The target is the catalytic subunit of molybdopterin synthase from Bacteroidota, or possibly one domain of it: MIHIDLTDQPIDVAAALRTVEDDGAGAINTFIGAVRNKSTGRPVVRLEYEAYDSMALHQLRKVAEQAVEQWPMLKKVTVIHRKGTLYIGDVAVVVAVSTPHRAESFAACQYIIDTLKQVVTIWKKEFYEDGDVWVAAHP

The starting design is an 88-residue minibinder: QEKLVPKEEQEGVVRALDKYLKYNLSKYKDKEINVTVDNRAKITVIAKVKGKTFEVSVGGVGVTKYELYDQIMEKMVELLQRVKDEVQ

In silico complex, binder last:
């Protein structure tokens, strides 16, 4: 089962991990992407994530489906991406997967985050102390 | 089929592709990015990077919204890889 969300609300990481619990899963793995105080060496004040929602949601789901095709033993996959204004320490993205055994949970989790960074049309604006704005495709 | 993705959807996709490409090609200073849509909902991306031209198209008659999104994923990865391979 695949759960995808693109939300303007704070991500509840504990709740996201619960969505991938399964009686047949001995392993849960997660990637948590948080806003750092620096990007490319410059102090960041805040981020804004933007997306074309219907396209981003579809693409996020497609990435998760591609992972299930490669790792058919995946029990559950959750991908939650936040959009809107985020400050330092805020969680921007959670990837959570569950598998019977640990090795595949690491592989699938990494595949999902690496792939969505490449292919999903979510972009961010970084706001620096001096007022500069930098637009970046997904973290 | 003569079905076209709605115009509002076409405009949203064009805007999103323009922003996505400006970021992903941001390390190339000598560049020009053009995203256009024709009267049959075909979206064409032309990227000119350091004197080389890269073109892909997505959409068109009979292409559904979700098929368009799939084509975009495939073609954008392809385009960016071609630029990386052919432009230093």
């Amino acid at each position: 089962m695949i759960h995808i969300d693109l939300t303007d609300q704070p991500i509840d990481v504990a709740a996201a991990l619960r969505t991938v619990e399964d009686d047949g899963a001995g392993a849960i793995n997660t990637f948590i992407g948080a806003v750092r105080n620096k990007s490319t060496g410059r102090p960041v004040v805040r981020l804004e994530y933007e997306a074309y929602d219907s396209m981003a949601l579809h693409q996020l789901r497609k990435v998760a489906e591609q992972a299930v095709e490669q790792w058919p033993m995946l029990k559950k996959v959750t991908v939650i991406h936040r959009k809107g204004t985020l400050y330092i320490g805020d969680v921007a993205v959670v990837v959570a997967v569950s598998t019977p055994h640990r090795a595949e949970s690491f592989a699938a989790c990494q595949y999902i985050i690496d792939t969505l960074k490449q292919v999903v049309t979510i972009w961010k604006k970084e706001f620096y102390e001096d007022g500069d704005v930098w637009v970046a495709a997904h973290p | 089929q003569e079905k076209l993705v709605p115009k509002e959807e076409q405009e949203g996709v064009v805007r999103a592709l323009d922003k996505y490409l400006k970021y992903n090609l941001s390390k190339y200073k000598d560049k020009e990015i053009n995203v256009t849509v024709d009267n049959r909902a075909k979206i064409t991306v032309i990227a000119k990077v350091k004197g080389k031209t890269f073109e892909v198209s997505v959409g068109g008659v009979g292409v559904t919204k979700y098929e368009l999104y799939d084509q975009i994923m495939e073609k954008m990865v392809e385009l960016l890889q071609r630029v990386k391979d052919e432009v230093q």

The site on the target combines a helical face (S54, M55, H58, Q59, K62), a second helical patch (K117 to V119), strand residues E50 and W123, and loops carrying Y52, T121 and V135 to P139. The binder's first helix runs past the target's Y52, W123 and T121, while its second lies against the helical face and reaches V119.

Every structure and outcome here comes from a structural model, so the effects are plausible but have not been measured. Each candidate mutates the binder and is compared with the reference, the best design so far.

What does V13R do in the binder's first helix?

Prediction: Computed binding holds about level, and the reference stays. Arginine packs against the target's Y52 as valine did, probably through the hydrocarbon part of its side chain. The binder's E9 loses its hydrogen bond to Y52, and other contacts shift with no net benefit.

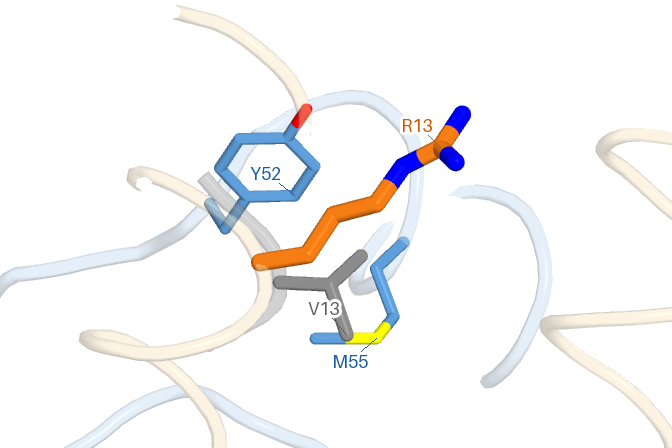
V13R beside the target's Y52 and M55, with the old side chain in gray, the new one in orange and target residues in blue. Here and below, any dashes link polar atoms that lie close in one sampled model; the text follows the consensus of the predictions, so the two can differ.

How does A16E fare, a turn further along?

Prediction: It underperforms in silico and is dropped. Alanine rests on the target's W123, whereas glutamate hydrogen-bonds to it and reaches Y52 and M55. However, the salt bridge from the binder's K19 to the target's E50 disappears, which may outweigh those additions.

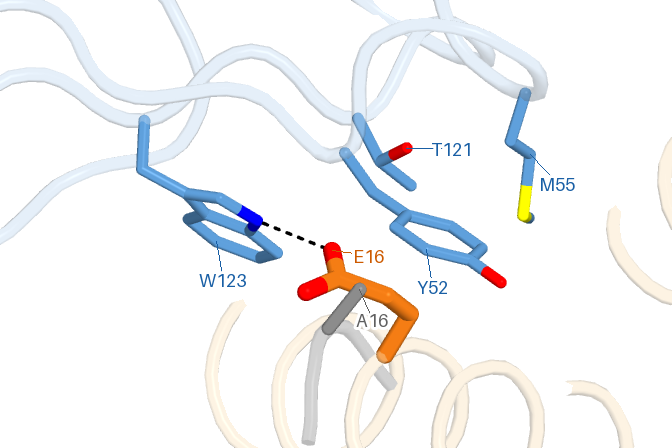
A16E with the target's Y52, M55, T121 and W123.

What happens with E9H, near the start of that helix?

Prediction: This is a predicted loss. Histidine keeps glutamate's hydrogen bond to the target's Y52 but no longer packs against the ring. The shorter, stiffer side chain may fit less well, so E9 stays.

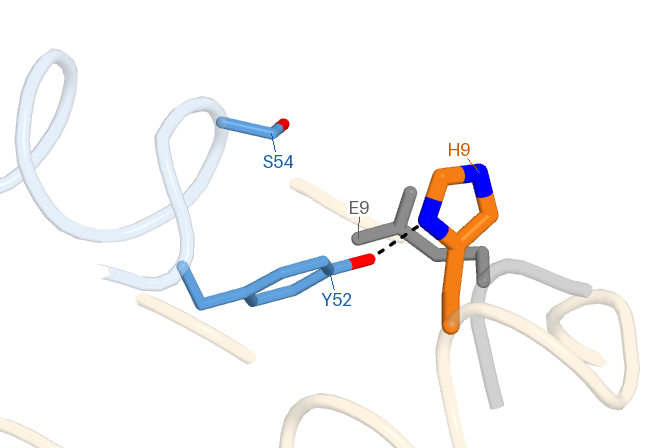
E9H with the target's Y52 and S54.

What about Y69M, in the binder's second helix?

Prediction: Computed binding goes down sharply, and the model cannot place the binder reliably. The tyrosine lies across the target's Y52, S54, M55 and H58 and hydrogen-bonds to S54. Methionine is hydrophobic too, but offers neither a flat ring nor a hydroxyl.

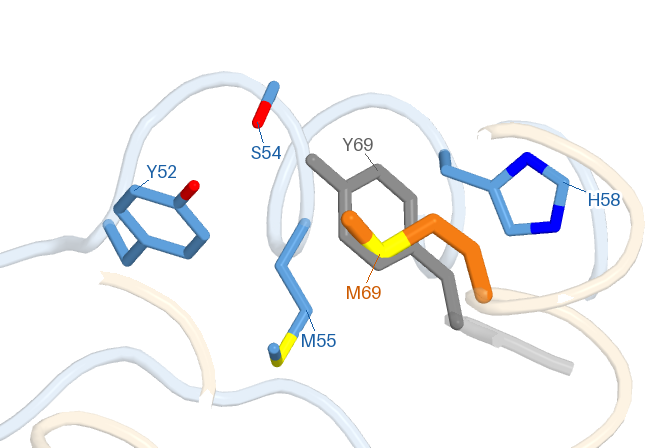
Y69M with the target's Y52, S54, M55 and H58.

How do both helices respond to E8R+V13I+Y66E+M73H?

Prediction: The candidate is far inferior by the score, with no dependable bound structure. In the reference, E8 grazes the target's Y52, V13 packs on it, Y66 meets H58, and M73 lies against Q59, K62 and V119. Making the last two more polar could spoil that packing, but no single mutation can be blamed.

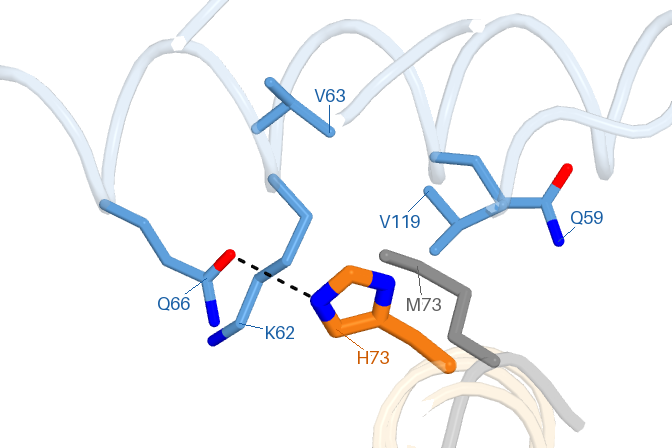
M73H with the target's Q59, K62, V63, Q66 and V119.

And the combination G12L+Y20T+N24M+Y69N?

Prediction: It is predicted to diminish binding greatly, and the binder's placement becomes uncertain. G12 and N24 hardly reach the target, but Y20 packs on the target's T121 and hydrogen-bonds to the Q118 backbone. Losing the Y69 ring is a likely contributor, given Y69M, though the effects cannot be separated.

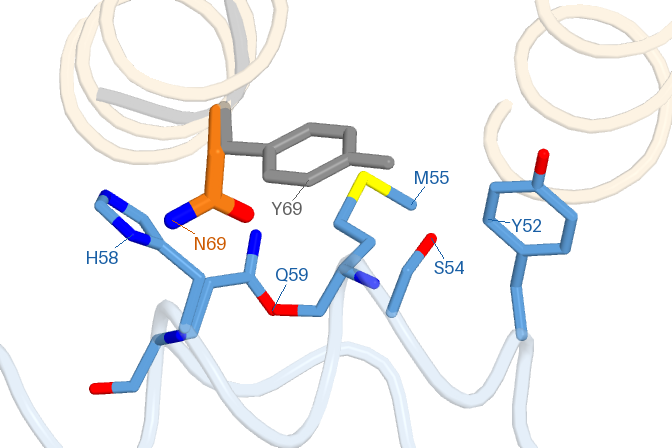
Y69N, laid onto the earlier design's pose, with the target's Y52, S54, M55, H58 and Q59.

What does Y69T do on its own?

Prediction: A large predicted loss follows, without a trustworthy pose. Threonine has a hydroxyl, but its short, branched side chain probably cannot span the target surface from Y52 to H58 as tyrosine does.

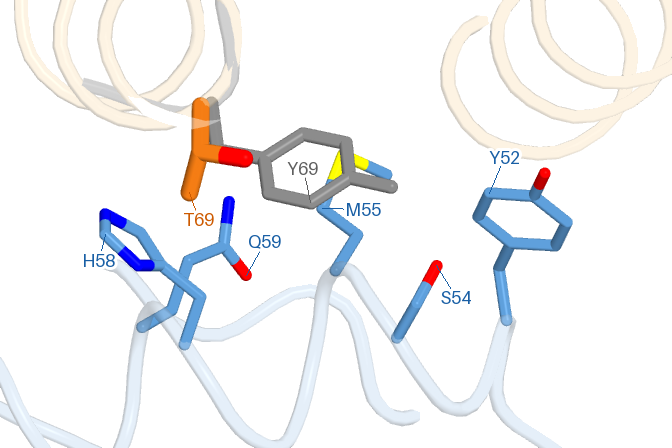
Y69T, laid onto the earlier design's pose, with the target's Y52, S54, M55, H58 and Q59.

Where does E8W+E9K+Y20F+Y66I land?

Prediction: It underperforms badly in silico, and no clear binding arrangement emerges. The mutations add bulk at the peripheral position 8, reverse the charge beside the target's Y52, remove the binder's hydroxyl near Q118 and take away the ring against H58. Which matters most is unresolved.

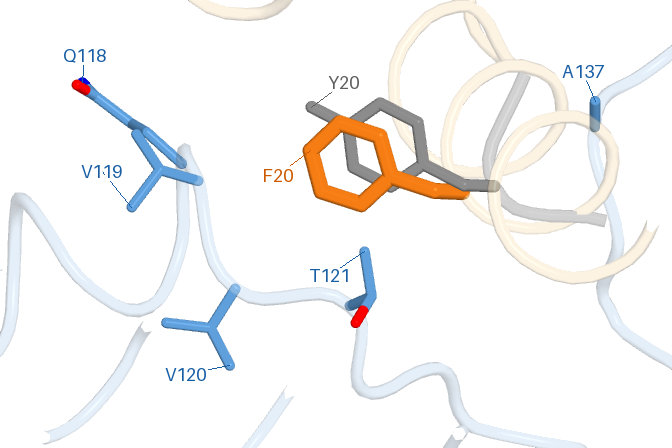
Y20F with the target's Q118, V119, V120, T121 and A137.

What is the effect of V77P, further along the second helix?

Prediction: Computed binding goes up, and this candidate becomes the reference. Proline packs against the target's V119 just as valine did, so the contacts do not explain the gain. Proline restricts the backbone and often bends a helix, which might help this one settle against the target.

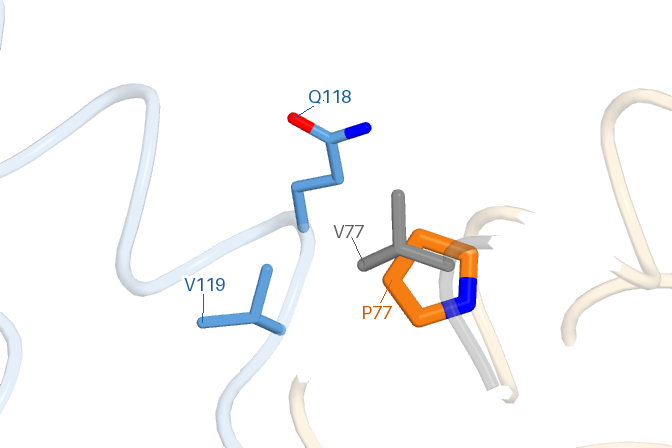
V77P with the target's Q118 and V119.

With P77 in place, how does K19F compare?

Prediction: It is much inferior by the score. Lysine both packs on the target's W123 and forms a salt bridge with E50, while phenylalanine packs on W123 and V135 but cannot pair with a charge. The binder's R15 takes up the bridge to E50, yet that apparently does not make up for losing the lysine.

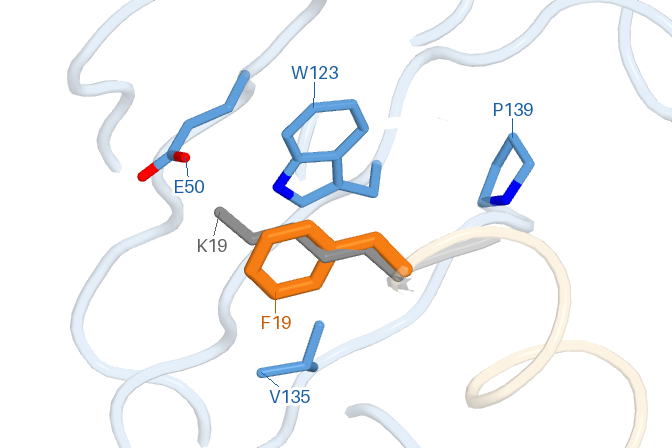
K19F with the target's E50, W123, V135 and P139.

What comes of Y69L?

Prediction: Computed binding drops steeply, and the model finds no convincing pose. Leucine suits helices, but it probably cannot reproduce the broad contact that tyrosine makes with the target's S54, M55 and H58, and it has no hydroxyl for S54.

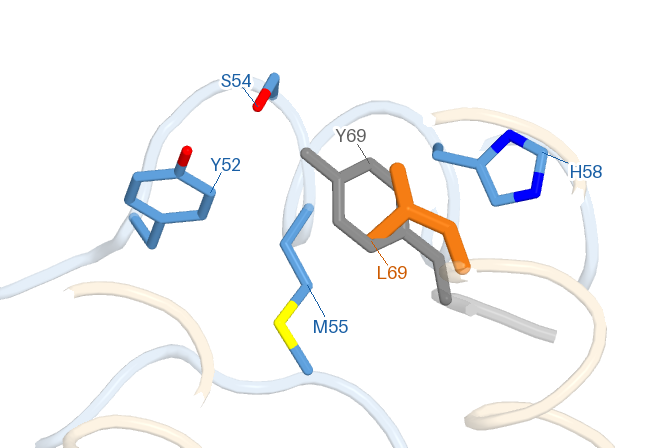
Y69L with the target's Y52, S54, M55 and H58.

And Y69K at the same position?

Prediction: Here the predicted loss is severe, and the docking is again unreliable. Lysine has length but no ring, and it would bring a positive charge near the target's H58 and K62. Since uncharged replacements fare similarly, the missing ring is the simpler explanation.

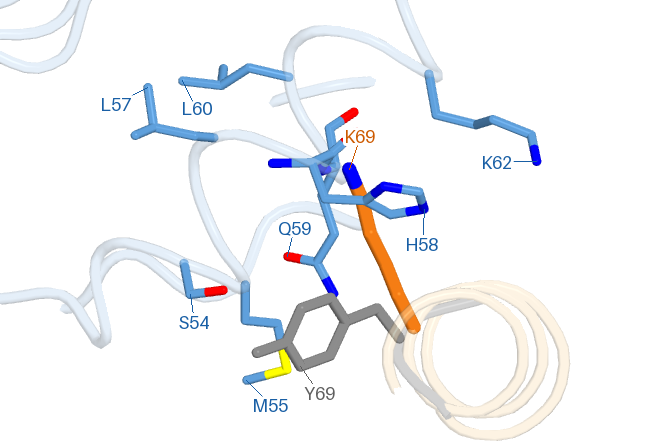
Y69K, laid onto the earlier design's pose, with the target's S54, M55, L57, H58, Q59, L60 and K62.

What does E8R do alone, at the edge of the interface?

Prediction: The mutation is predicted to diminish binding and is not kept. Glutamate only brushes the target's Y52, and arginine finds no lasting partner, yet the whole binder shifts. Some contacts form, but its E9 lets go of Y52 and its Y20 loses the bond to the target's Q118 backbone. The effect seems to be indirect.

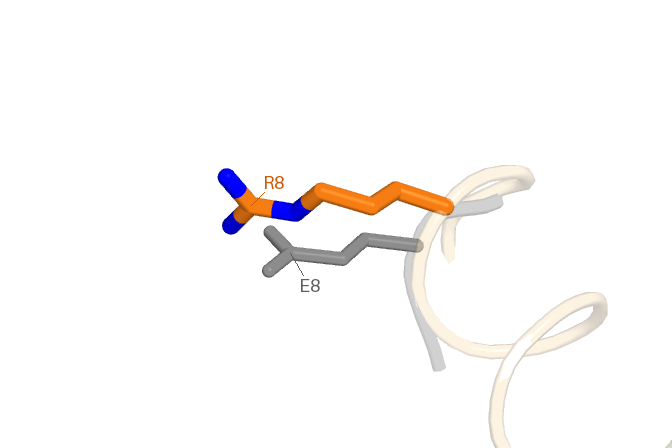
E8R, with the old binder laid onto the new pose and no target residue near enough to draw.

How does Y69F, which removes just the hydroxyl, perform?

Prediction: It underperforms in silico, though less drastically than the other replacements here. Phenylalanine packs on the target's Y52, S54, M55 and H58 but cannot hydrogen-bond to S54, and a bond from the binder's K65 to S54 also goes. This suggests that the ring holds the pose and the hydroxyl adds to it.

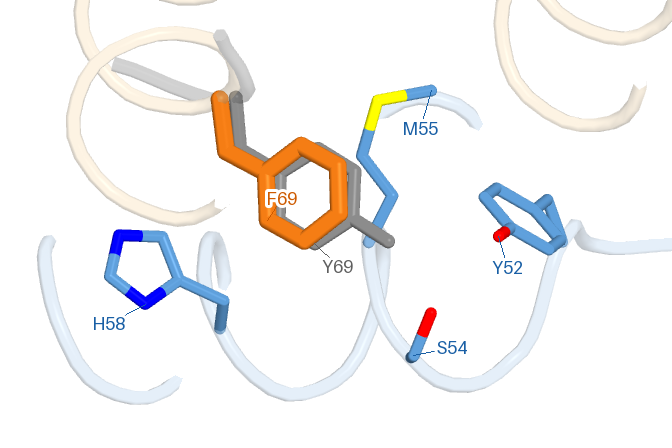
Y69F with the target's Y52, S54, M55 and H58.

What follows from Y20N, back in the first helix?

Prediction: It outperforms the reference in silico and takes its place. Asparagine still packs on the target's T121 but gives up the hydrogen bond to the Q118 backbone. The binder's K65 loses its bond to S54, while Y69 gains a backbone hydrogen bond with the target's Q59. The smaller residue may let the second helix seat differently.

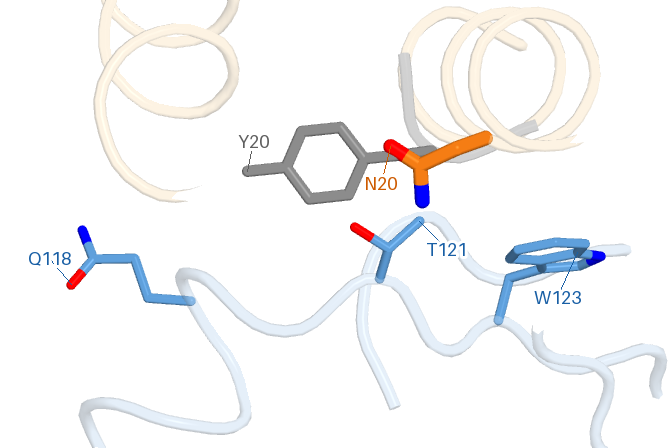
Y20N with the target's Q118, T121 and W123.

On this background of N20 and P77, what does V13A do?

Prediction: Computed binding goes down by a wide margin. Alanine only skims the target's Y52 and M55, and the binder's E9 stops packing on Y52 too. As both valine and arginine were tolerated, position 13 appears to need enough side chain to reach that ring.

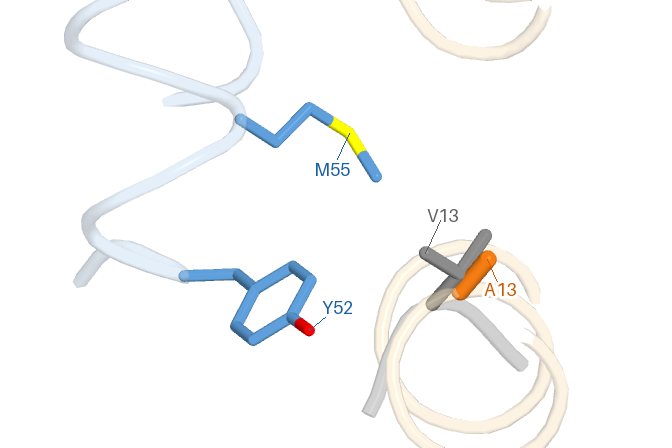
V13A with the target's Y52 and M55.

How does E9V+N20Q+Y23L+K65R turn out?

Prediction: The result is a heavy predicted loss. V9 lacks the hydrogen bond to the target's Y52, and Q20 makes only glancing contact with T121 and W123. L23 still packs on W123 and V135, and R65 stays marginal at S54. The binder's V13 and P77 also lose their packing, suggesting a general loosening that cannot be assigned to one mutation.

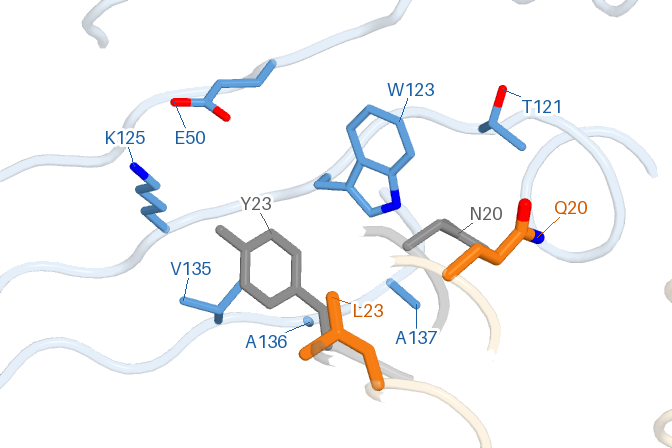
Y23L and N20Q with the target's E50, T121, W123, K125, V135, A136 and A137.

What about N20Y+N24R+A41G+I72V?

Prediction: The set is predicted to boost binding and becomes the reference. The restored Y20 packs on the target's T121, I122 and W123, a broader contact than asparagine made. R24 lightly touches the area around K117 and P139, and G41, in a binder strand, has no steady target contact. V72 keeps isoleucine's contact with the target's M55, which the binder's V13 now reaches too. The credit belongs to the group, especially since removing Y20 helped earlier.

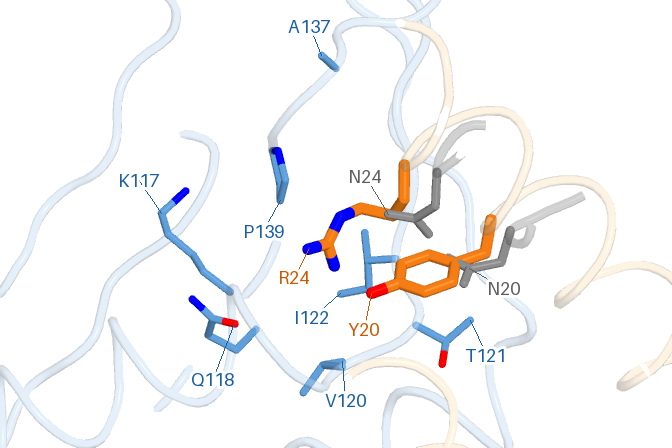
N20Y and N24R with the target's K117, Q118, V120, T121, I122, A137 and P139.

That candidate is the best overall. It differs from the start by N24R+A41G+I72V+V77P, is far superior to it by the score, and has a confidently modelled interface.

Its sequence is: QEKLVPKEEQEGVVRALDKYLKYRLSKYKDKEINVTVDNRGKITVIAKVKGKTFEVSVGGVGVTKYELYDQVMEKMPELLQRVKDEVQ

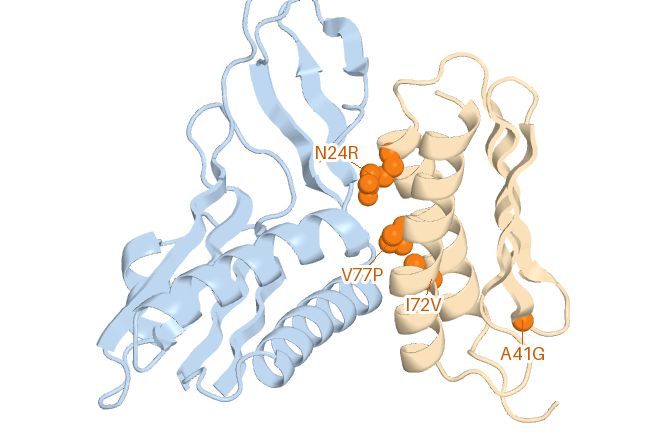
The final complex, with the target in pale blue, the binder in pale orange and side chains that differ from the start as orange spheres.

For this target, the predictions favor above all a tyrosine at binder position 69, with its ring across the target's Y52, M55 and H58 and its hydroxyl at S54. Around it, the best design uses Y66 and D70 against the target's H58, a salt bridge from D70 to K62, and hydrophobic residues at 72 and 73 against M55 and V119, though none of these was tested alone. At position 77, proline is preferred to valine.

On the binder's first helix, the predictions favor glutamate at 9 and a side chain larger than alanine at 13, both facing the target's Y52. They also favor alanine over glutamate at 16, against W123, and lysine at 19 to pair with E50. Position 20 can meet the target's T121 with asparagine or tyrosine, depending on context, and the best design lays Y23 across W123 and the V135 loop.

The changes to avoid, by these predictions, are removing the ring at 69, shrinking 13 to alanine and swapping the lysine at 19 for phenylalanine. Even the rim deserves care, since arginine at position 8 shifts the modelled pose without gripping the target itself.